Scientist: The target is a bacterial acyl carrier protein: MSVEEEVKEAIVQTLSVKPEEVKVEEKLSDSLGVDSTEMVDLTVALEKKFGVKIDAKEITKSSSPQEIVTLIESKKAAS

The starting antibody Fv, numbered sequentially along each chain, is: VH: QVQLVQSGAEVKKPGSSVKVSCKASGGSIIDMMISWVRQAPGQGLEYLGYIRVFIDIIRYNQKFKGRVTITADKSTSTAYMELSSLRSEDTAVYYCARIRRGFRESDDDDYWGQGTMVTVSS VL: DVVMTQSPLSLPVTLGQPASISCRSSQSLVDSEGDNDLYWFQQRPGQSPRRLIYKASNRASGVPDRFSGSGSGTDFTLKISRVEAEDVGVYYCMQSINYQPTFGQGTKLEIK

Predicted complex (target, then binder):
């Protein structure tokens, strides 16, 4: 599975949304109405899924799934 | 259709504990955030805490610090809330719920359990 | 803890007239991205609560447009433009700015 597919899966599973609701280029806050506590929970899910460390400032509810993918790819390349 | 089915009413003595179950029917709790909320007779709603079952994230209201334990059993699709050191003011209906917090285009229904009356009396 | 204070606690309203419910928080509900993490719930007699408004001003799906939310920071308002018989119940605000959501005391709306 691609990083994009895995990020989308993490969003679906953590936020209890349908795959078609995940808009890759839109802010999570705009497309899904994600609040700050949900973003903390999603960050934990992403760290577990990809085995990377994500600081709280690196992704926020203003992040898009595309931006999250870019971040994860960057962290995997650096390890 | 998913339903959250709770265990039956309980009568407890002060100082004891109660453990309320919340079972998903027609679906699984694995992809859910299960919230626990109580309502004392004639009173408002009070949030106890939640669990995100898939990633096992558990968060508690500080008011209940050390008295509330929230768990889930993925294999039985059941969440649990245990309240210890019971007092008379803990008499309430206890709800489990899946509460949507943001905008969602899909299933926008909240799922609430039927409630479990816990009576604490001497 | 974030304390949520509602007023009035009892709200008798004539059918077809507007209603307004106030909610104040002990601290700002504006998060680092500028959103207000404030929710409104309705609990009809004998029923479980139902979400009406999320992020202070956004109606949940299936909620009639006579319901609207407004406000920012610490002061929030739920308005019903024209009260109907089915609107009888208790209304709660809830904050979720941190990991420990808290509710207001509730406002009981009755038809007089």
């Amino acid at each position: 599975m691609s990083v994009e597919e895995e990020v989308k899966e993490a969003i679906v599973q953590t936020l209890s949304v349908k795959p078609e609701e995940v808009k890759v280029e839109e802010k999570l806050s705009d497309s899904l109405g994600v609040d700050s506590t949900e973003m903390v929970d999603l960050t934990v899910a992403l760290e577990k899924k990809f085995g990377v460390k994500i600081d709280a400032k690196e992704i926020t509810k203003s992040s898009s799934p595309q931006e999250i993918v870019t971040l994860i790819e960057s962290k995997k390349a650096a390890s | 259709q998913v339903q959250l089915v709770q265990s039956g009413a309980e009568v407890k003595k002060p100082g004891s504990s109660v453990k309320v179950s919340c079972k998903a029917s027609g679906g699984s709790i694995i992809d859910m955030m299960i919230s626990w909320v109580r309502q004392a007779p004639g009173q408002g709603l009070e949030y106890l805490g939640y669990i995100r079952v898939f990633i096992d994230i558990i968060r508690y209201n500080q008011k209940f610090k050390g008295r509330v334990t929230i768990t889930a059993d993925k294999s039985t699709s059941t969440a649990y809330m245990e309240l210890s050191s019971l007092r008379s003011e803990d008499t309430a209906v206890y709800y489990c719920a899946r509460i949507r917090r943001g905008f969602r285009e899909s299933d926008d229904d909240d799922y609430w359990g039927q409630g479990t009356m816990v009576t604490v009396s001497s | 803890d974030v304390v949520m204070t509602q007023s009035p606690l009892s709200l008798p309203v004539t059918l077809g007239q507007p209603a307004s419910i106030s909610c104040r928080s002990s601290q700002s509900l504006v998060d680092s991205e500028g959103d207000n993490d404030l929710y409104w719930f309705q609990q009809r007699p004998g029923q479980s609560p139902r979400r009406l408004i999320y992020k202070a001003s956004n109606r949940a799906s299936g909620v009639p447009d006579r319901f609207s939310g407004s406000g920012s920071g610490t002061d929030f308002t739920l308005k019903i433009s024209r009260v109907e018989a089915e609107d009888v119940g208790v209304y709660y605000c809830m904050q979720s700015i941190n990991y420990q959501p808290t509710f207001g005391q509730g406002t009981k709306l009755e038809i007089k």

Colleague: Every structure and binding outcome here comes from computation rather than experiment.

Scientist: Heavy-chain R59 forms a salt bridge with target D41. Would the R59L mutant outcompete the starting design?

Colleague: No, it is predicted to lose. No reliable pose emerges, so its contacts are unknown, but leucine cannot supply that charge pair. The start remains the working design.

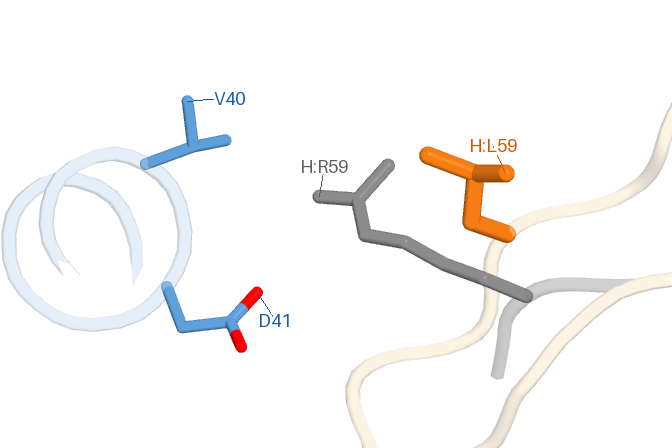
Heavy-chain R59L near target V40 and D41, with the old side chain gray, the new one orange and target residues blue. These views use one predicted model apiece and draw its polar contacts as dashes; the text counts only contacts that most of the models share.

Scientist: Heavy-chain S106 rests against target K18 and makes a backbone hydrogen bond to E21. Would ordering S106Q give me a better binder?

Colleague: No, an equivalent one is expected, so serine stays. Glutamine keeps both contacts and adds a hydrogen bond to K18, perhaps offset by heavy-chain E105 losing its salt bridge with target K23.

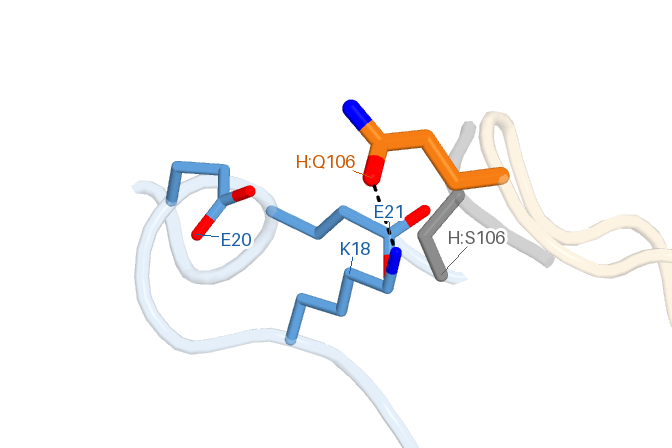
Heavy-chain S106Q beside target K18, E20 and E21.

Scientist: Heavy-chain D31 hydrogen-bonds through its backbone to target S16. Is D31N predicted to be an improvement?

Colleague: Yes, and it joins the working design. The backbone bond persists, while heavy-chain R101 gains a salt bridge with target D35 and heavy-chain R52 loses one with target E38. Shedding a negative charge may suit this acidic target.

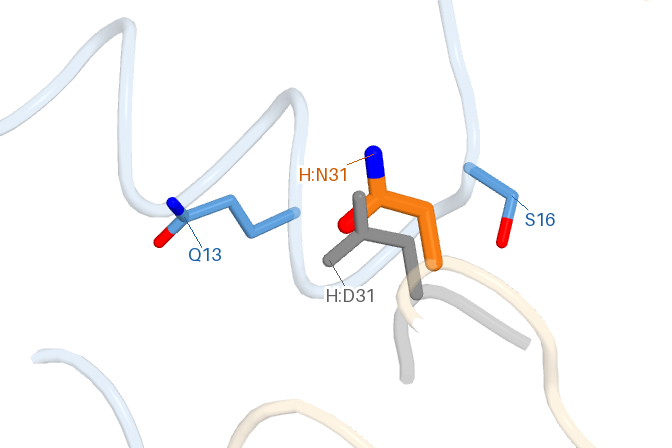
Heavy-chain D31N with target Q13 and S16.

Scientist: Back to heavy-chain R59 and its bridge to target D41: is R59K an upgrade or a downgrade?

Colleague: A predicted downgrade. Lysine keeps the charge but finds no lasting contact with the target. Arginine's longer reach and forked tip probably matter here.

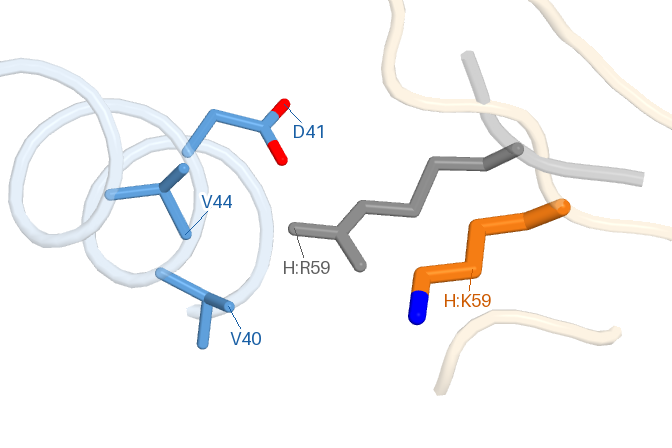
Heavy-chain R59K near target V40, D41 and V44.

Scientist: Light-chain Y99 lies against target V40. How does predicted affinity change with Y99T?

Colleague: It rises, and the swap is kept. Threonine still touches V40. Heavy-chain Y50 and light-chain S96 gain contacts with target T37, and light-chain D31 hydrogen-bonds to target S36. The smaller side chain may let its neighbours settle against this helix.

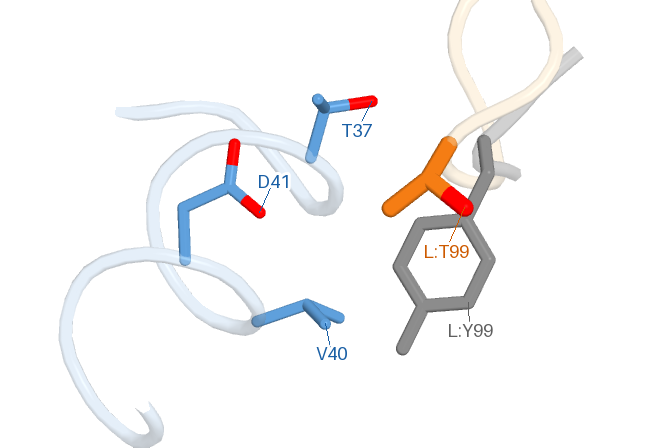
Light-chain Y99T beside target T37, V40 and D41.

Scientist: Heavy-chain I57 sits against target D41 and V44. Would I57N outcompete the working design?

Colleague: No, it is predicted to lose by a wide margin. Asparagine hydrogen-bonds to D41 but gives up the packing, and heavy-chain R59 loses its bridge to D41. A polar bond seems poor compensation for both losses.

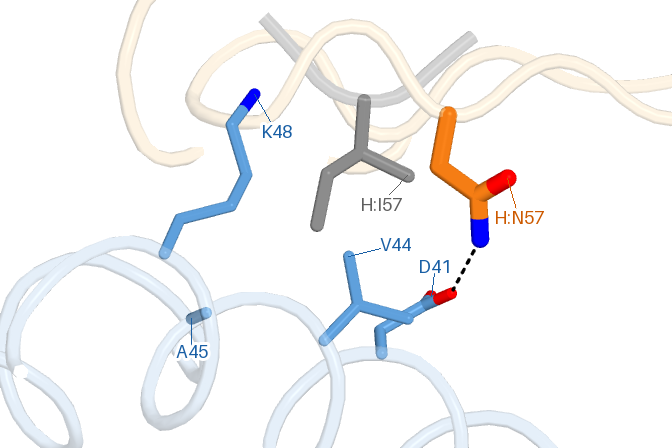
Heavy-chain I57N with target D41, V44, A45 and K48.

Scientist: Heavy-chain N31 has that backbone bond to target S16. Would ordering the reversal, N31D, give me a better binder?

Colleague: No, a worse one is predicted, so asparagine stays. The backbone bond survives, though light-chain D31 loses its bond to target S36. Both directions of this swap suggest that a neutral side chain suits the position better than an acid.

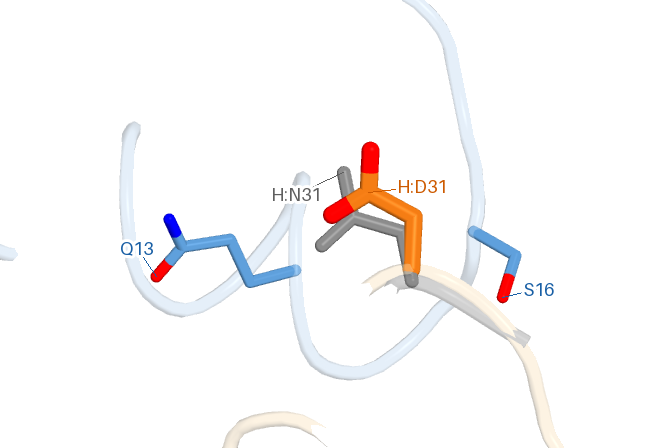
Heavy-chain N31D near target Q13 and S16.

Scientist: Heavy-chain R101, in CDR-H3, now presses against target D35 and E38. Is R101L predicted to improve on the working design?

Colleague: Yes, and it is carried forward. Leucine touches both acids plus T37. Heavy-chain F103 and D56 gain backbone bonds to target G33 and K48, respectively, while backbone bonds to target E21 disappear. Despite the nearby acids, fit apparently matters more here than positive charge.

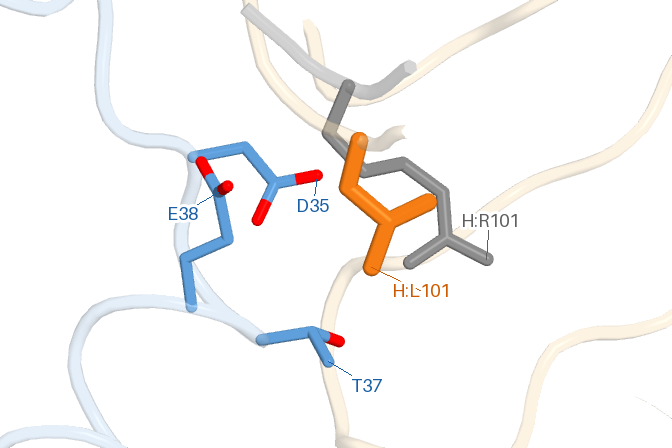
Heavy-chain R101L among target D35, T37 and E38.

Scientist: Heavy-chain D56 now bonds to target K48 through its backbone. Is D56Y an upgrade or a downgrade?

Colleague: Neither; it is modelled as a sideways move, and aspartate stays. Tyrosine makes the same backbone bond, so the side chain probably contributes little.

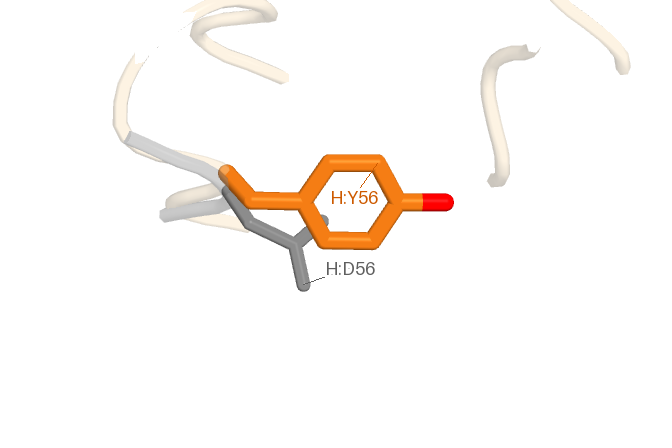
Heavy-chain D56Y, with no target residue close enough to draw.

Scientist: Return to heavy-chain I57, against target D41 and V44. What does I57R do to predicted affinity?

Colleague: It falls. Arginine keeps both contacts and forms a salt bridge with D41, but heavy-chain R59 loses its own. As with asparagine, a polar newcomer may compete for an acid that already has a partner.

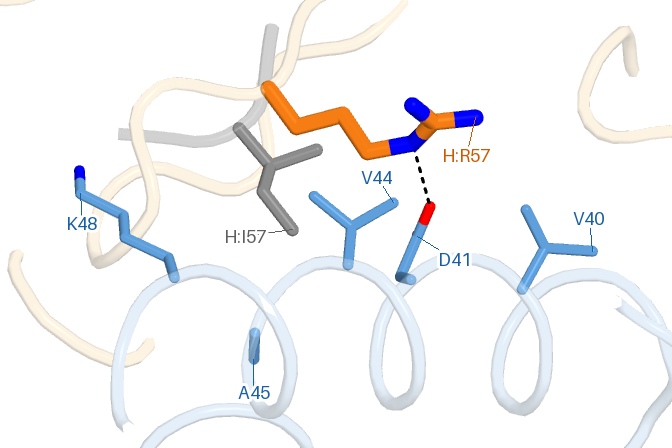
Heavy-chain I57R near target V40, D41, V44, A45 and K48.

Scientist: Heavy-chain I55 touches target A45 and makes a backbone bond to K48. Would I55D outcompete the working design?

Colleague: Plausibly not; the predictions look evenly matched, so the swap is dropped. Aspartate keeps the backbone bond and exchanges A45 for packing and a hydrogen bond with target T14, apparently a fair trade.

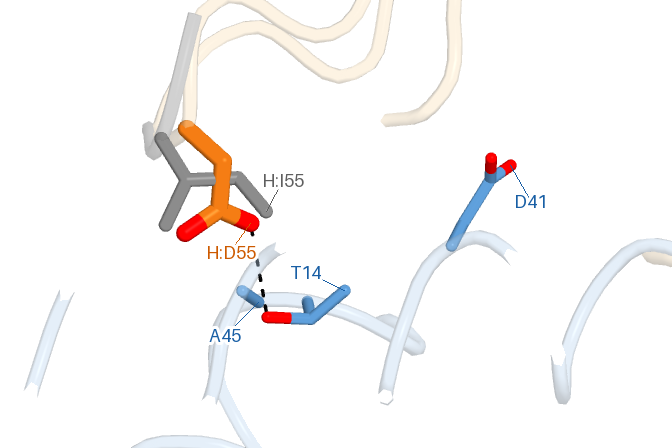
Heavy-chain I55D beside target T14, D41 and A45.

Scientist: Heavy-chain M32 only grazes target S16. Would ordering M32T give me a better binder?

Colleague: No, an equivalent one is predicted, and methionine stays. Threonine's contact with S16 is just as faint, suggesting that neither residue does much for the interface.

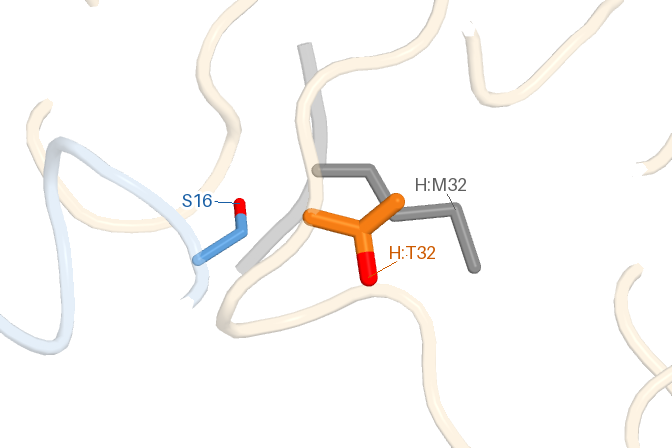
Heavy-chain M32T near target S16.

Scientist: Light-chain E33 leans on target K61 and hydrogen-bonds to S62. Is E33D predicted to be an improvement?

Colleague: No, roughly equal, so glutamate remains. Aspartate preserves both contacts; either acid seems long enough to reach this target loop.

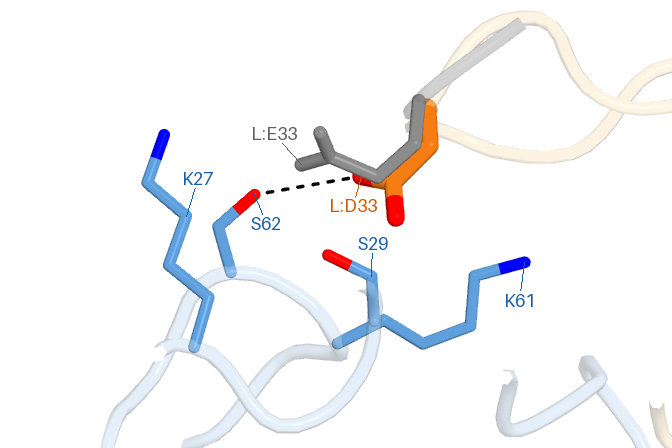
Light-chain E33D with target K27, S29, K61 and S62.

Scientist: Heavy-chain I55 still has its contact with target A45 and backbone bond to K48. Is I55Y an upgrade or a downgrade?

Colleague: A predicted upgrade, which enters the working design. Tyrosine retains those contacts, adds packing against target A10, K48 and K49, and hydrogen-bonds to Q13. Its ring probably covers helical surface that neither isoleucine nor aspartate can span.

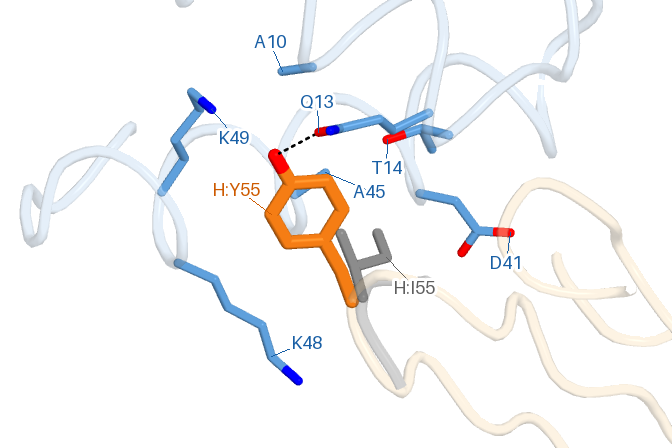
Heavy-chain I55Y among target A10, Q13, A45, K48 and K49.

Scientist: Light-chain D31 lies against target K61 and forms a salt bridge with it. Describe the change in predicted affinity from D31W.

Colleague: It holds steady, so aspartate stays. Tryptophan spreads across target V34, D35, S36, M39 and K61, but the broader contact may only repay the lost salt bridge.

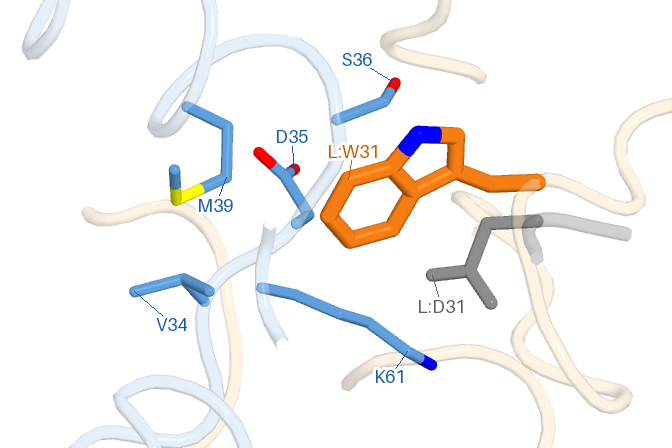
Light-chain D31W with target V34, D35, S36, M39 and K61.

Scientist: Heavy-chain S106 now hydrogen-bonds to target E21. Would the S106N mutant outcompete the working design?

Colleague: Plausibly not; they are computed to be about level, and serine stays. Asparagine makes no persistent target contact. Together with the glutamine mutant, this suggests that contacts here count for little.

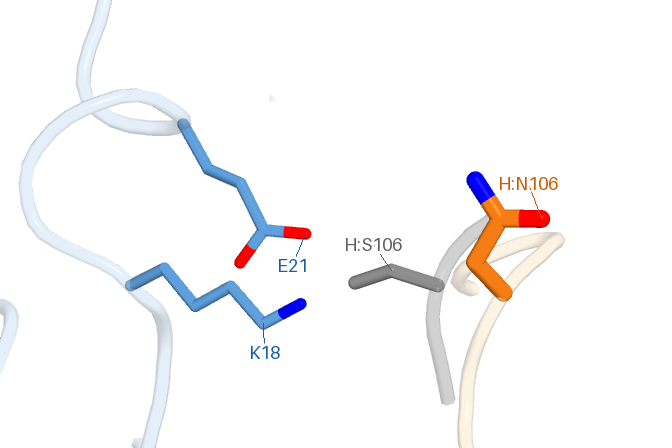
Heavy-chain S106N near target K18 and E21.

Scientist: Which design comes out best overall?

Colleague: The one carrying heavy-chain D31N, I55Y and R101L with light-chain Y99T. It is predicted to bind far better than the start, and its interface is modelled with confidence.

Its sequence is: VH: QVQLVQSGAEVKKPGSSVKVSCKASGGSIINMMISWVRQAPGQGLEYLGYIRVFYDIIRYNQKFKGRVTITADKSTSTAYMELSSLRSEDTAVYYCARIRLGFRESDDDDYWGQGTMVTVSS VL: DVVMTQSPLSLPVTLGQPASISCRSSQSLVDSEGDNDLYWFQQRPGQSPRRLIYKASNRASGVPDRFSGSGSGTDFTLKISRVEAEDVGVYYCMQSINTQPTFGQGTKLEIK

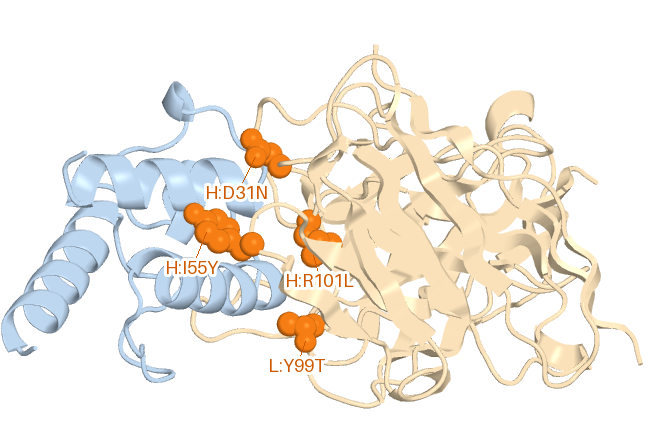
The final complex, with the target pale blue, the binder pale orange and side chains that differ from the start as orange spheres.

Scientist: So what does this target want from a binder?

Colleague: The predictions favor a close fit along the target helix containing T37 through K49. Target D41 is central, meeting heavy-chain Y50, R52 and R59. Of these, only position 59 is varied, and it prefers arginine over both lysine and leucine. Nearby, heavy-chain 57 favors nonpolar isoleucine, which covers target V44 and leaves that arginine's bridge intact.

They also favor a large aromatic with a polar tip at heavy-chain 55, nonpolar leucine at heavy-chain 101, a neutral amide at heavy-chain 31 and compact threonine at light-chain 99. Around that core, heavy-chain R104 pairs with target E38, and light-chain acids surround target K61.

Avoid polar swaps at heavy-chain 57 that could compete for target D41, and avoid returning an acid to heavy-chain 31. The swaps tried at heavy-chain 32, 56 and 106 and light-chain 31 and 33 bring no predicted gain. Nor does an acidic target call for positive charge everywhere: the predictions favor arginine at heavy-chain 59, but nonpolar packing at heavy-chain 57 and 101.